# Fitting a minibinder to a nucleotide adenylyltransferase

This site posed a mixed chemical problem: hydrophobic side chains on the target's helices lay beside loops bearing histidines, charged residues and exposed backbone. A binder covering such a surface has to shield nonpolar atoms from water without stranding polar ones.

The target was a probable nicotinate-nucleotide adenylyltransferase from an Omnitrophica bacterium, and the binder was a 63-residue miniprotein. Every structure and outcome here reflects how a structure prediction model saw the interface, and none was measured in a laboratory.

Target sequence: MKRIGILGGTFNPIHIGHLMIAQAVLEKFNLDKVVFVPACLPPHKSGRGLIAAEHRLRMVRLAVRGNRHLEVSSFEIAKGGKSYSVDTVRYFRRRYPGTKLFFIIGSDHIVKLHTWRDIREVVKMASFVAVYRPGFKTIRSKIRVKSMIIPGVHTSSSDIRRRLVAGKTVKHLIPENVLRYIRKHKLYRLNKT

Starting binder: MEIKNVNMYVTPAPDKPGYVNVILRIIYDGKFKFEVFQMSQKEHKKFEKEFKKFRKKYFPGYL

Predicted starting complex, target first:
């Protein structure tokens, strides 16, 4: 039976922390692959600092290139609109019949997980995996969640965007090919009005 | 198994003041692995200089 991880995110941009999460979950849960799923529009964000979905998709593809266990799905971008986990999990259930699905989330989502759209249906289709930073205590949830800690994951896309706007280096936080893409397409620069 | 490239990344270590998490991404044909080391900021500066020399010597085509 194949075992597939689903790693959703805005990826604005993708960074080394995302790749470390994917690799750690692959190993911990003996997954055959992890599929990155870039969001079209995150449900609760204003869109400020959000570059076009096509750029985010391209950068994710660059970041995972050369790893046969990492894939990228354009499902949420092609679907359009706000991205809900139930829609993504239903798509993967149809796409990969007879597989065990693992839905990977940051630990910050655990407190509100019970409020997610159609959450009772989602838990029948996929196992949730919560990823913690070192030193954080596990959070109790009404929804069954598997837990793991990823050492060295102290990066954020918002910090990377602030550094890029300020002209500061981000070489230590993102893959080289993603940084080249950002520079080539002049992404995350101040508005030149 | 042949190593094709190695990249170094650095993130904060908020659990240990004065330290950083140094992350090596080791790239093989068809996969990559991560190794994480915690070292002082002073040790990291020294390590970074040696890593740049090493990478330039063994992987010059990956800049």
């Amino acid at each position: 039976m194949k075992r597939i991880g689903i790693l959703g995110g805005t990826f604005n941009p993708i960074h080394i922390g995302h790749l470390m999460i994917a690799q750690a979950v692959l190993e911990k849960f003996n997954l055959d692959k992890v599929v990155f799923v870039p969001a079209c529009l995150p449900p609760h964000k204003s869109g400020r600092g959000l570059i076009a979905a096509e750029h985010r998709l391209r950068m994710v593809r660059l970041a995972v290139r050369g790893n046969r266990h990492l894939e990228v799905s354009s499902f949420e971008i092609a679907k359009g609109g706000k991205s809900y986990s139930v829609d993504t999990v239903r798509y993967f259930r149809r796409r990969y019949p007879g597989t065990k699905l693992f839905f990977i989330i940051g630990s910050d989502h655990i407190v509100k997980l019970h409020t997610w759209r159609d959450i009772r249906e989602v838990v029948k289709m996929a196992s949730f995996v919560a990823v913690y930073r070192p030193g954080f205590k596990t959070i109790r949830s009404k929804i069954r969640v598997k837990s793991m800690i990823i050492p060295g994951v102290h990066t954020s896309s918002s910090d990377i965007r602030r550094r890029l706007v300020a002209g500061k280096t981000v070489k230590h936080l993102i893959p080289e090919n993603v940084l080249r893409y950002i520079r080539k397409h002049k992404l995350y620069r101040l508005n030149k009005t | 198994m042949e190593i094709k490239n190695v990249n170094m990344y650095v993130t904060p270590a908020p659990d240990k003041p004065g330290y950083v998490n140094v992350i090596l991404r080791i790239i093989y044909d068809g996969k990559f692995k991560f190794e994480v080391f915690q070292m002082s900021q002073k040790e990291h500066k020294k390590f970074e200089k040696e890593f740049k020399k090493f990478r330039k010597k063994y992987f010059p085509g990956y800049l």

Each design added one mutation to the running best, which at first was the starting binder.

## The binder's second strand and the loop before it

P12Q was predicted to be neutral and was not kept. The binder's loop proline had rested against target H154, which glutamine only grazed. Elsewhere, the backbone of binder F32 gained a hydrogen bond to target Q23, so the proline contact may have been either minor or compensated.

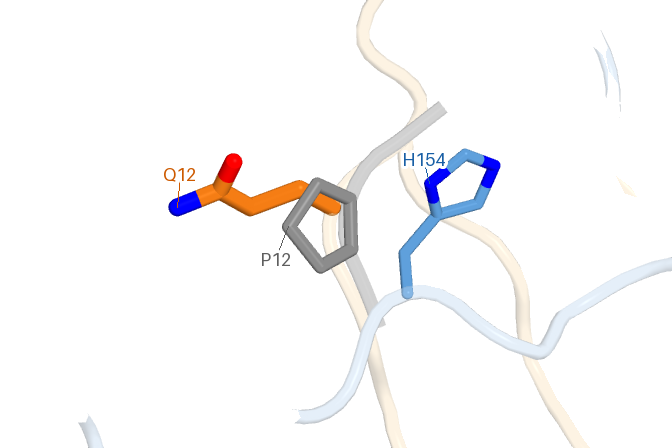
P12Q beside target H154, with the old side chain in gray, the new one in orange and target residues in blue. Throughout, dashed lines are the polar contacts of just the one model drawn; the description keeps to bonds found in a majority of the models.

On the second strand, R25V was predicted to be deleterious. Arginine had brushed target I16, L19, A63 and P175, whereas valine reached only I16. Binder K31 also lost its backbone hydrogen bond with target G66 and came near the like-charged target R68, suggesting a partly indirect cost.

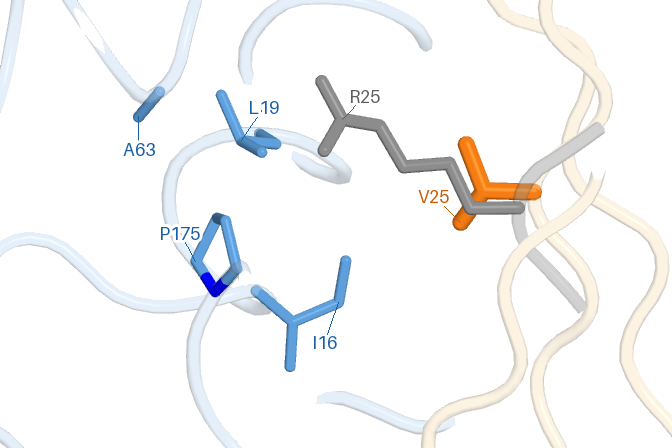
R25V with target I16, L19, A63 and P175.

The prediction for I23W was strongly deleterious. Isoleucine had packed against target M20, but with tryptophan the binder could not be placed reliably. The large indole may not have fitted, although no dependable contacts were available to show this.

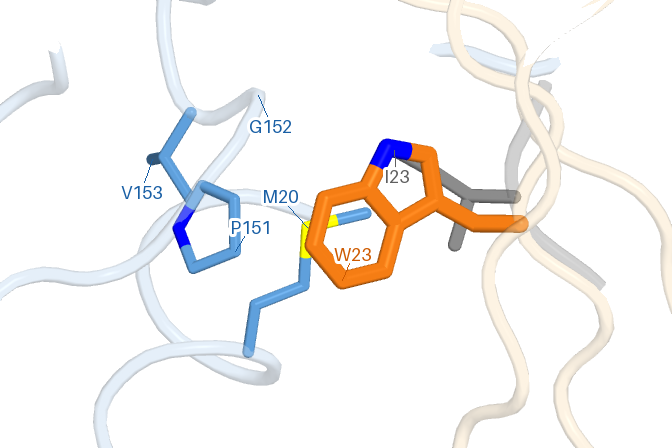
I23W with target M20, P151, G152 and V153.

R25D was predicted to be strongly deleterious. Arginine's light contacts gave way to an uncertain binding arrangement. A short, charged carboxylate is costly to remove from water, which could have mattered beside the nonpolar target residues I16, L19 and P175.

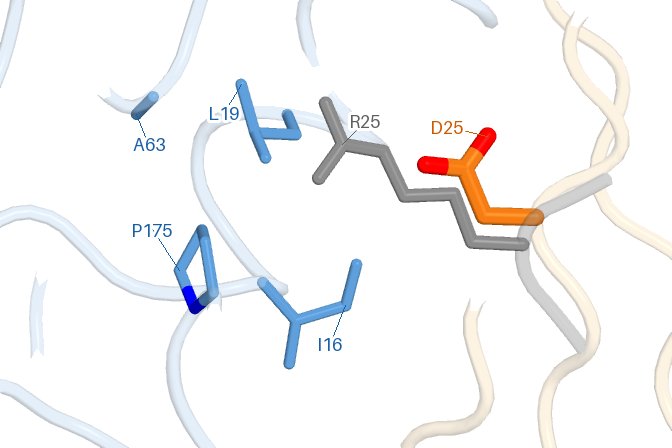
R25D with target I16, L19, A63 and P175.

N21G came out neutral in the prediction, so the starting binder remained the running best. Asparagine had lain against target G152, while glycine made no lasting contact. Gains elsewhere perhaps balanced this: binder T11 hydrogen-bonded to the backbone of target H154, and binder I27 and F32 met target G66 and L19, respectively.

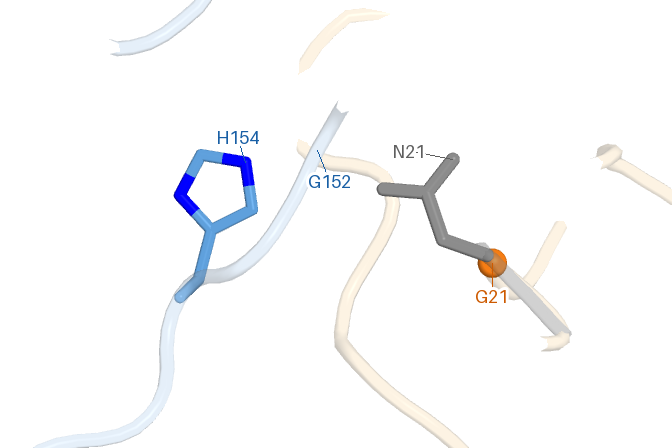
N21G with target G152 and H154.

## Across the binder's three strands

N7E, on the first strand, was predicted to be beneficial and became the running best. Asparagine had no steady partner, and glutamate sat near target E176, a pairing of negative charges that would ordinarily repel. Binder F32 gained packing against target V64, but the contacts at the mutated position did not explain the improvement.

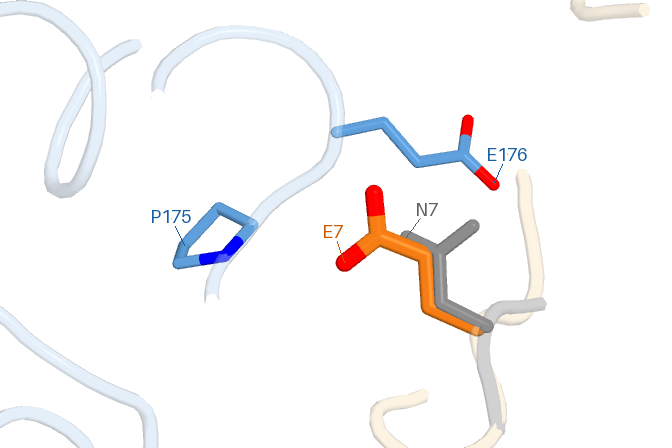
N7E with target P175 and E176.

Added to that design, F32W was predicted to be beneficial and was carried forward with N7E. On the third strand, phenylalanine had packed against target V64, N67 and L70. Tryptophan kept those partners, added target L19 and made a backbone hydrogen bond to target Q23. Its broader ring plausibly covered this largely hydrophobic patch better, outweighing the hydrogen bonds lost from binder R25 and G30 to the backbones of target A63 and G66.

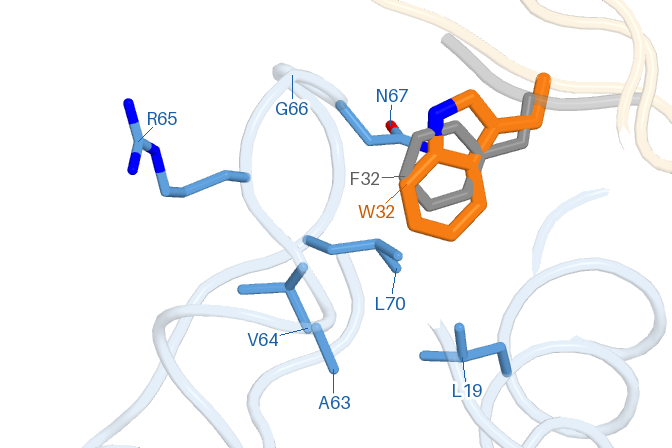
F32W with target L19, A63, V64, R65, G66, N67 and L70.

Against this new running best, R25L was predicted to be neutral and was not adopted. Arginine had skimmed target L19, A63 and P175, and leucine held no steady contact. Arginine therefore seemed dispensable here. Leucine may have suited the position better than valine or aspartate, but those had been tested in a different background.

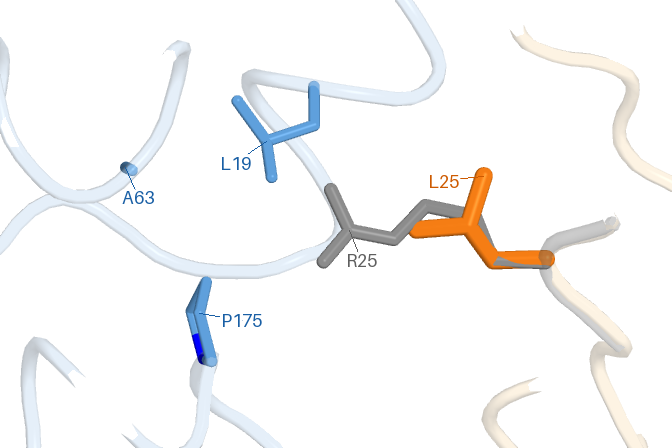
R25L with target L19, A63 and P175.

For W32S, the predicted effect was strongly deleterious. Serine preserved the backbone hydrogen bond to target Q23 but lost the packing against L19, V64, N67 and L70. This suggested that the position's value lay mainly in the surface its side chain buried.

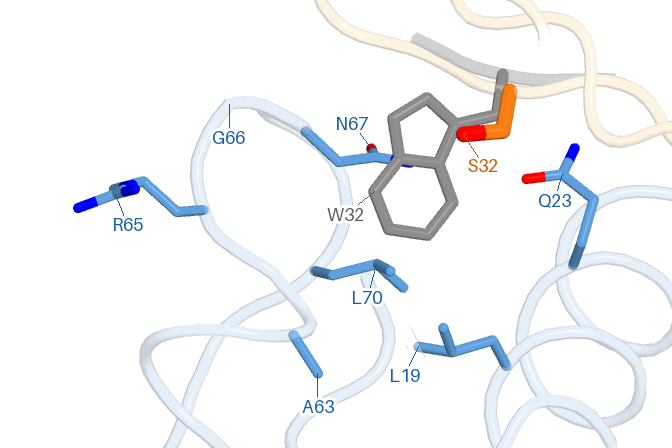
W32S with target residues including L19, Q23, N67 and L70.

W32M was also predicted to be strongly deleterious. Methionine touched target L19 and Q23 and kept the backbone hydrogen bond, but gave up V64, N67 and L70. Binder G30 regained its bond with target G66, while binder K31 approached the like-charged target R68. A flexible hydrophobic chain apparently could not replace a broad, rigid ring.

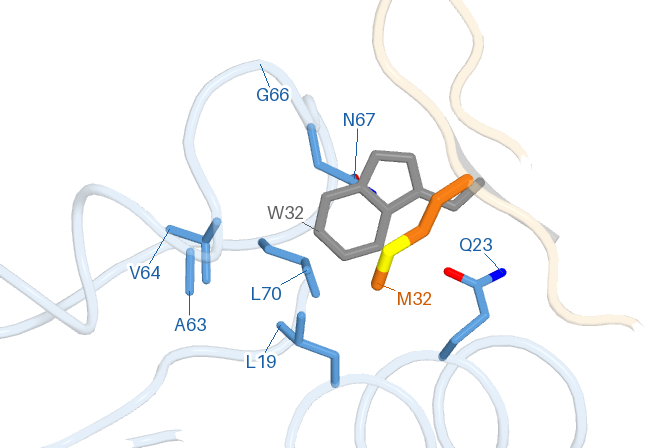
W32M with target residues including L19, Q23, V64, N67 and L70.

## Around target H172 and H154

Y9W was predicted to be strongly deleterious. The first-strand tyrosine had nestled against target I16, H172, L173, I174 and P175. Tryptophan retained them all and added a hydrogen bond to the I174 backbone, but binder V10 stopped packing against target H172. The extra bulk may have disturbed the strand's fit, though the contacts hardly accounted for so large a penalty.

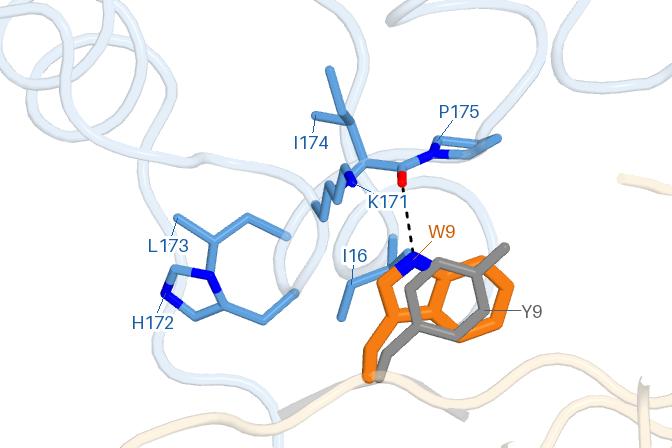
Y9W with target I16 and K171 through P175.

In the following loop, P14S had a deleterious predicted effect. Proline had packed against target H154, whereas serine only grazed H154 and R133. Binder G30 gained a backbone hydrogen bond to target R68, which apparently did not make up for losing proline's nonpolar ring or its restraint on the loop.

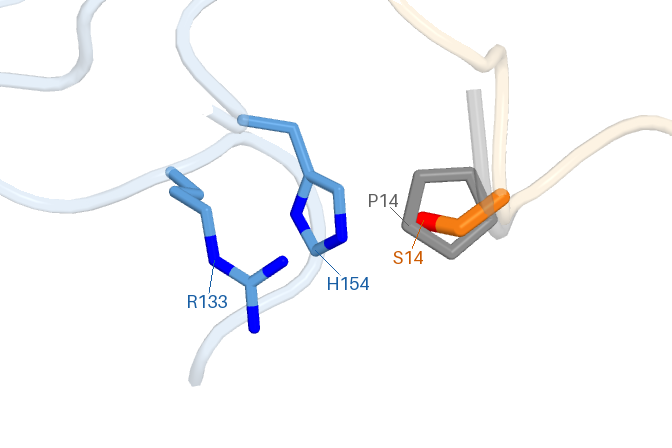
P14S with target R133 and H154.

The prediction for Y9F was deleterious. Phenylalanine kept the same target partners as tyrosine, while binder E7 gained packing and a hydrogen bond with target E176, and binder R25 bonded to the backbone of target A63. The missing hydroxyl thus seemed to matter, although the contacts did not reveal why.

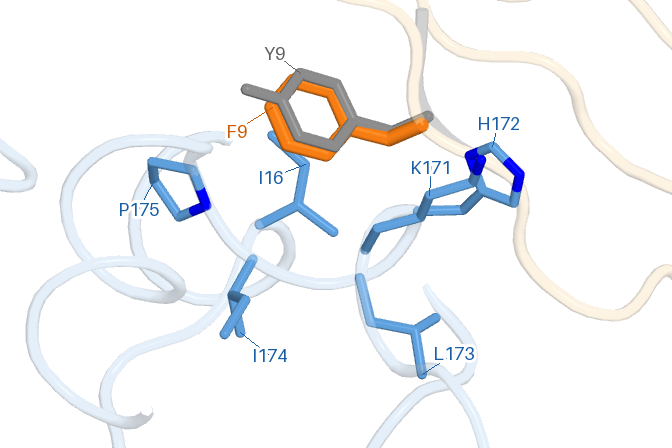
Y9F with target I16 and K171 through P175.

Y9M was predicted to be strongly deleterious. Methionine held on to target I16 and H172 but lost L173, I174 and P175. Binder P12 also lost its packing on target H154, although binder I23 gained target I16. The slimmer side chain probably could not span the surface that tyrosine had covered.

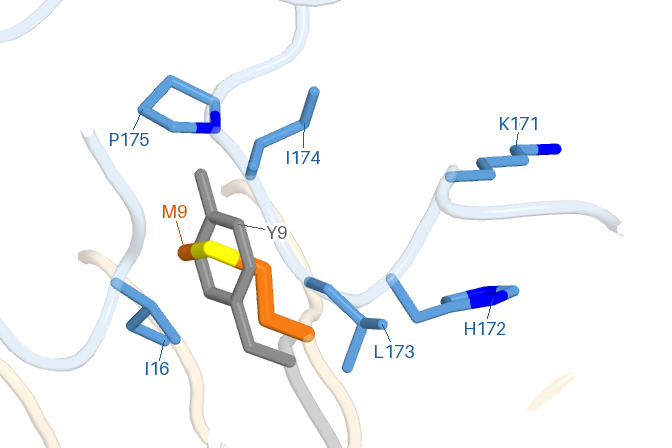
Y9M with target I16 and K171 through P175.

## Along the binder's sheet

With I23Y, the predicted outcome was strongly deleterious. Where isoleucine had packed only against target M20, tyrosine also reached I16, G152 and V153, hydrogen-bonding to the backbones of the last two. Other hydrogen bonds formed too, but binder V10 and P12 lost their packing on target H172 and H154, and binder D29 lost its bond to target R68. Together with I23W, this suggested that a large ring here unsettled the surrounding interface.

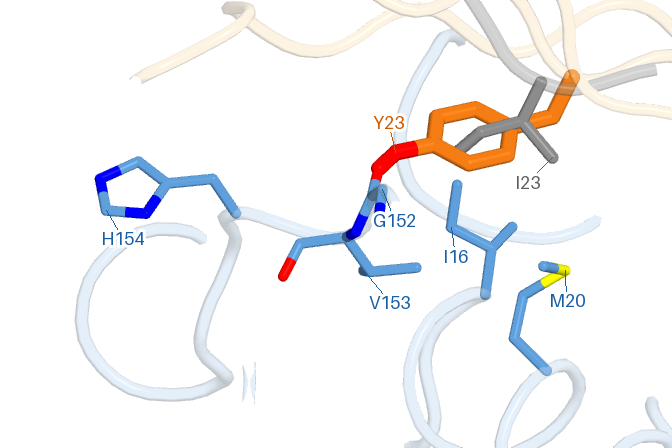
I23Y with target I16, M20, G152, V153 and H154.

M8S was predicted to be neutral and left the running best unchanged. Neither methionine nor serine made steady contact with the target. Side chains alternate faces along a strand, so this neighbor of binder Y9 probably pointed away from the interface.

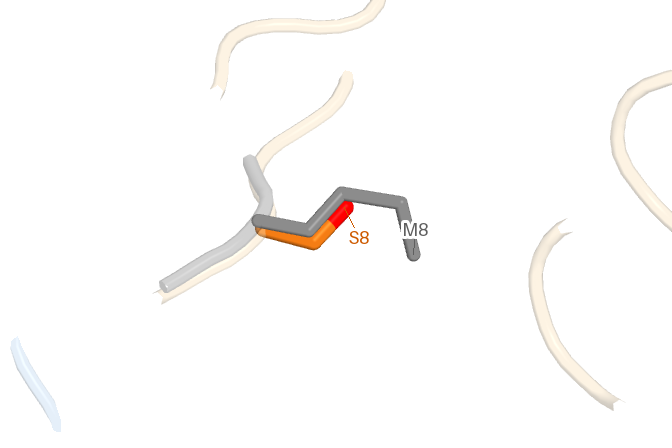
M8S, with no target residue close enough to be drawn.

W32Q was predicted to be strongly deleterious. Glutamine hydrogen-bonded to the backbone of target L19 and lay against Q23, but lacked tryptophan's packing on L19, V64, N67 and L70. A new polar interaction appeared to be poor compensation for uncovering that patch.

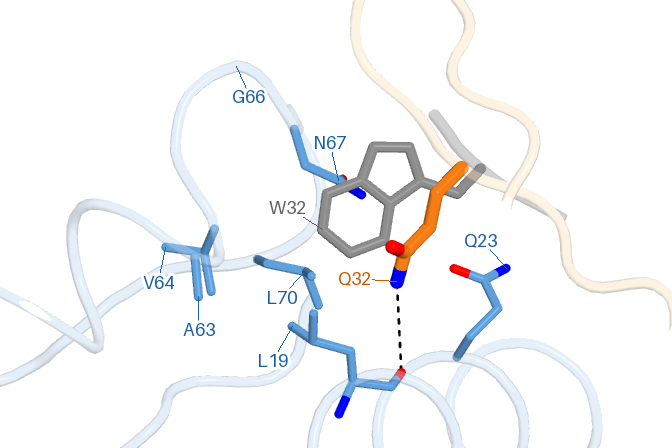
W32Q with target residues including L19, Q23, V64, N67 and L70.

## The interface as a whole

The best design overall carried N7E and F32W. Together they were predicted to be strongly beneficial relative to the starting binder, and the interface was modelled with confidence.

Final binder: MEIKNVEMYVTPAPDKPGYVNVILRIIYDGKWKFEVFQMSQKEHKKFEKEFKKFRKKYFPGYL

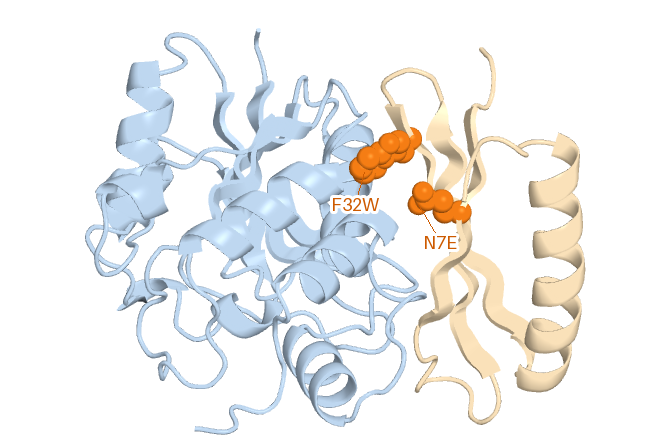
The final complex, with the target in pale blue, the binder in pale orange and the side chains that differ from the start as orange spheres.

The predictions favored a sheet presenting aromatic side chains of particular sizes. Binder position 32 did best with tryptophan across target L19, V64, N67 and L70. Position 9 preferred tyrosine, even over other aromatics, against target I16 and H172 through P175. Binder F34 covered target I16, L19, M20 and Q23, and binder V10 and G30 paired their backbones with target H172 and R68, though these three binder positions were never mutated.

Around that core, the predictions favored isoleucine at binder position 23 against target M20, proline at 14 against target H154 and, for unclear reasons, glutamate at 7. Binder positions 8, 12 and 21 tolerated the one mutation tried at each. The choices predicted to be worth avoiding were small or flexible side chains at 32, replacements for tyrosine at 9, serine at 14, aspartate or valine at 25, and large aromatic rings at 23, even when they added contacts.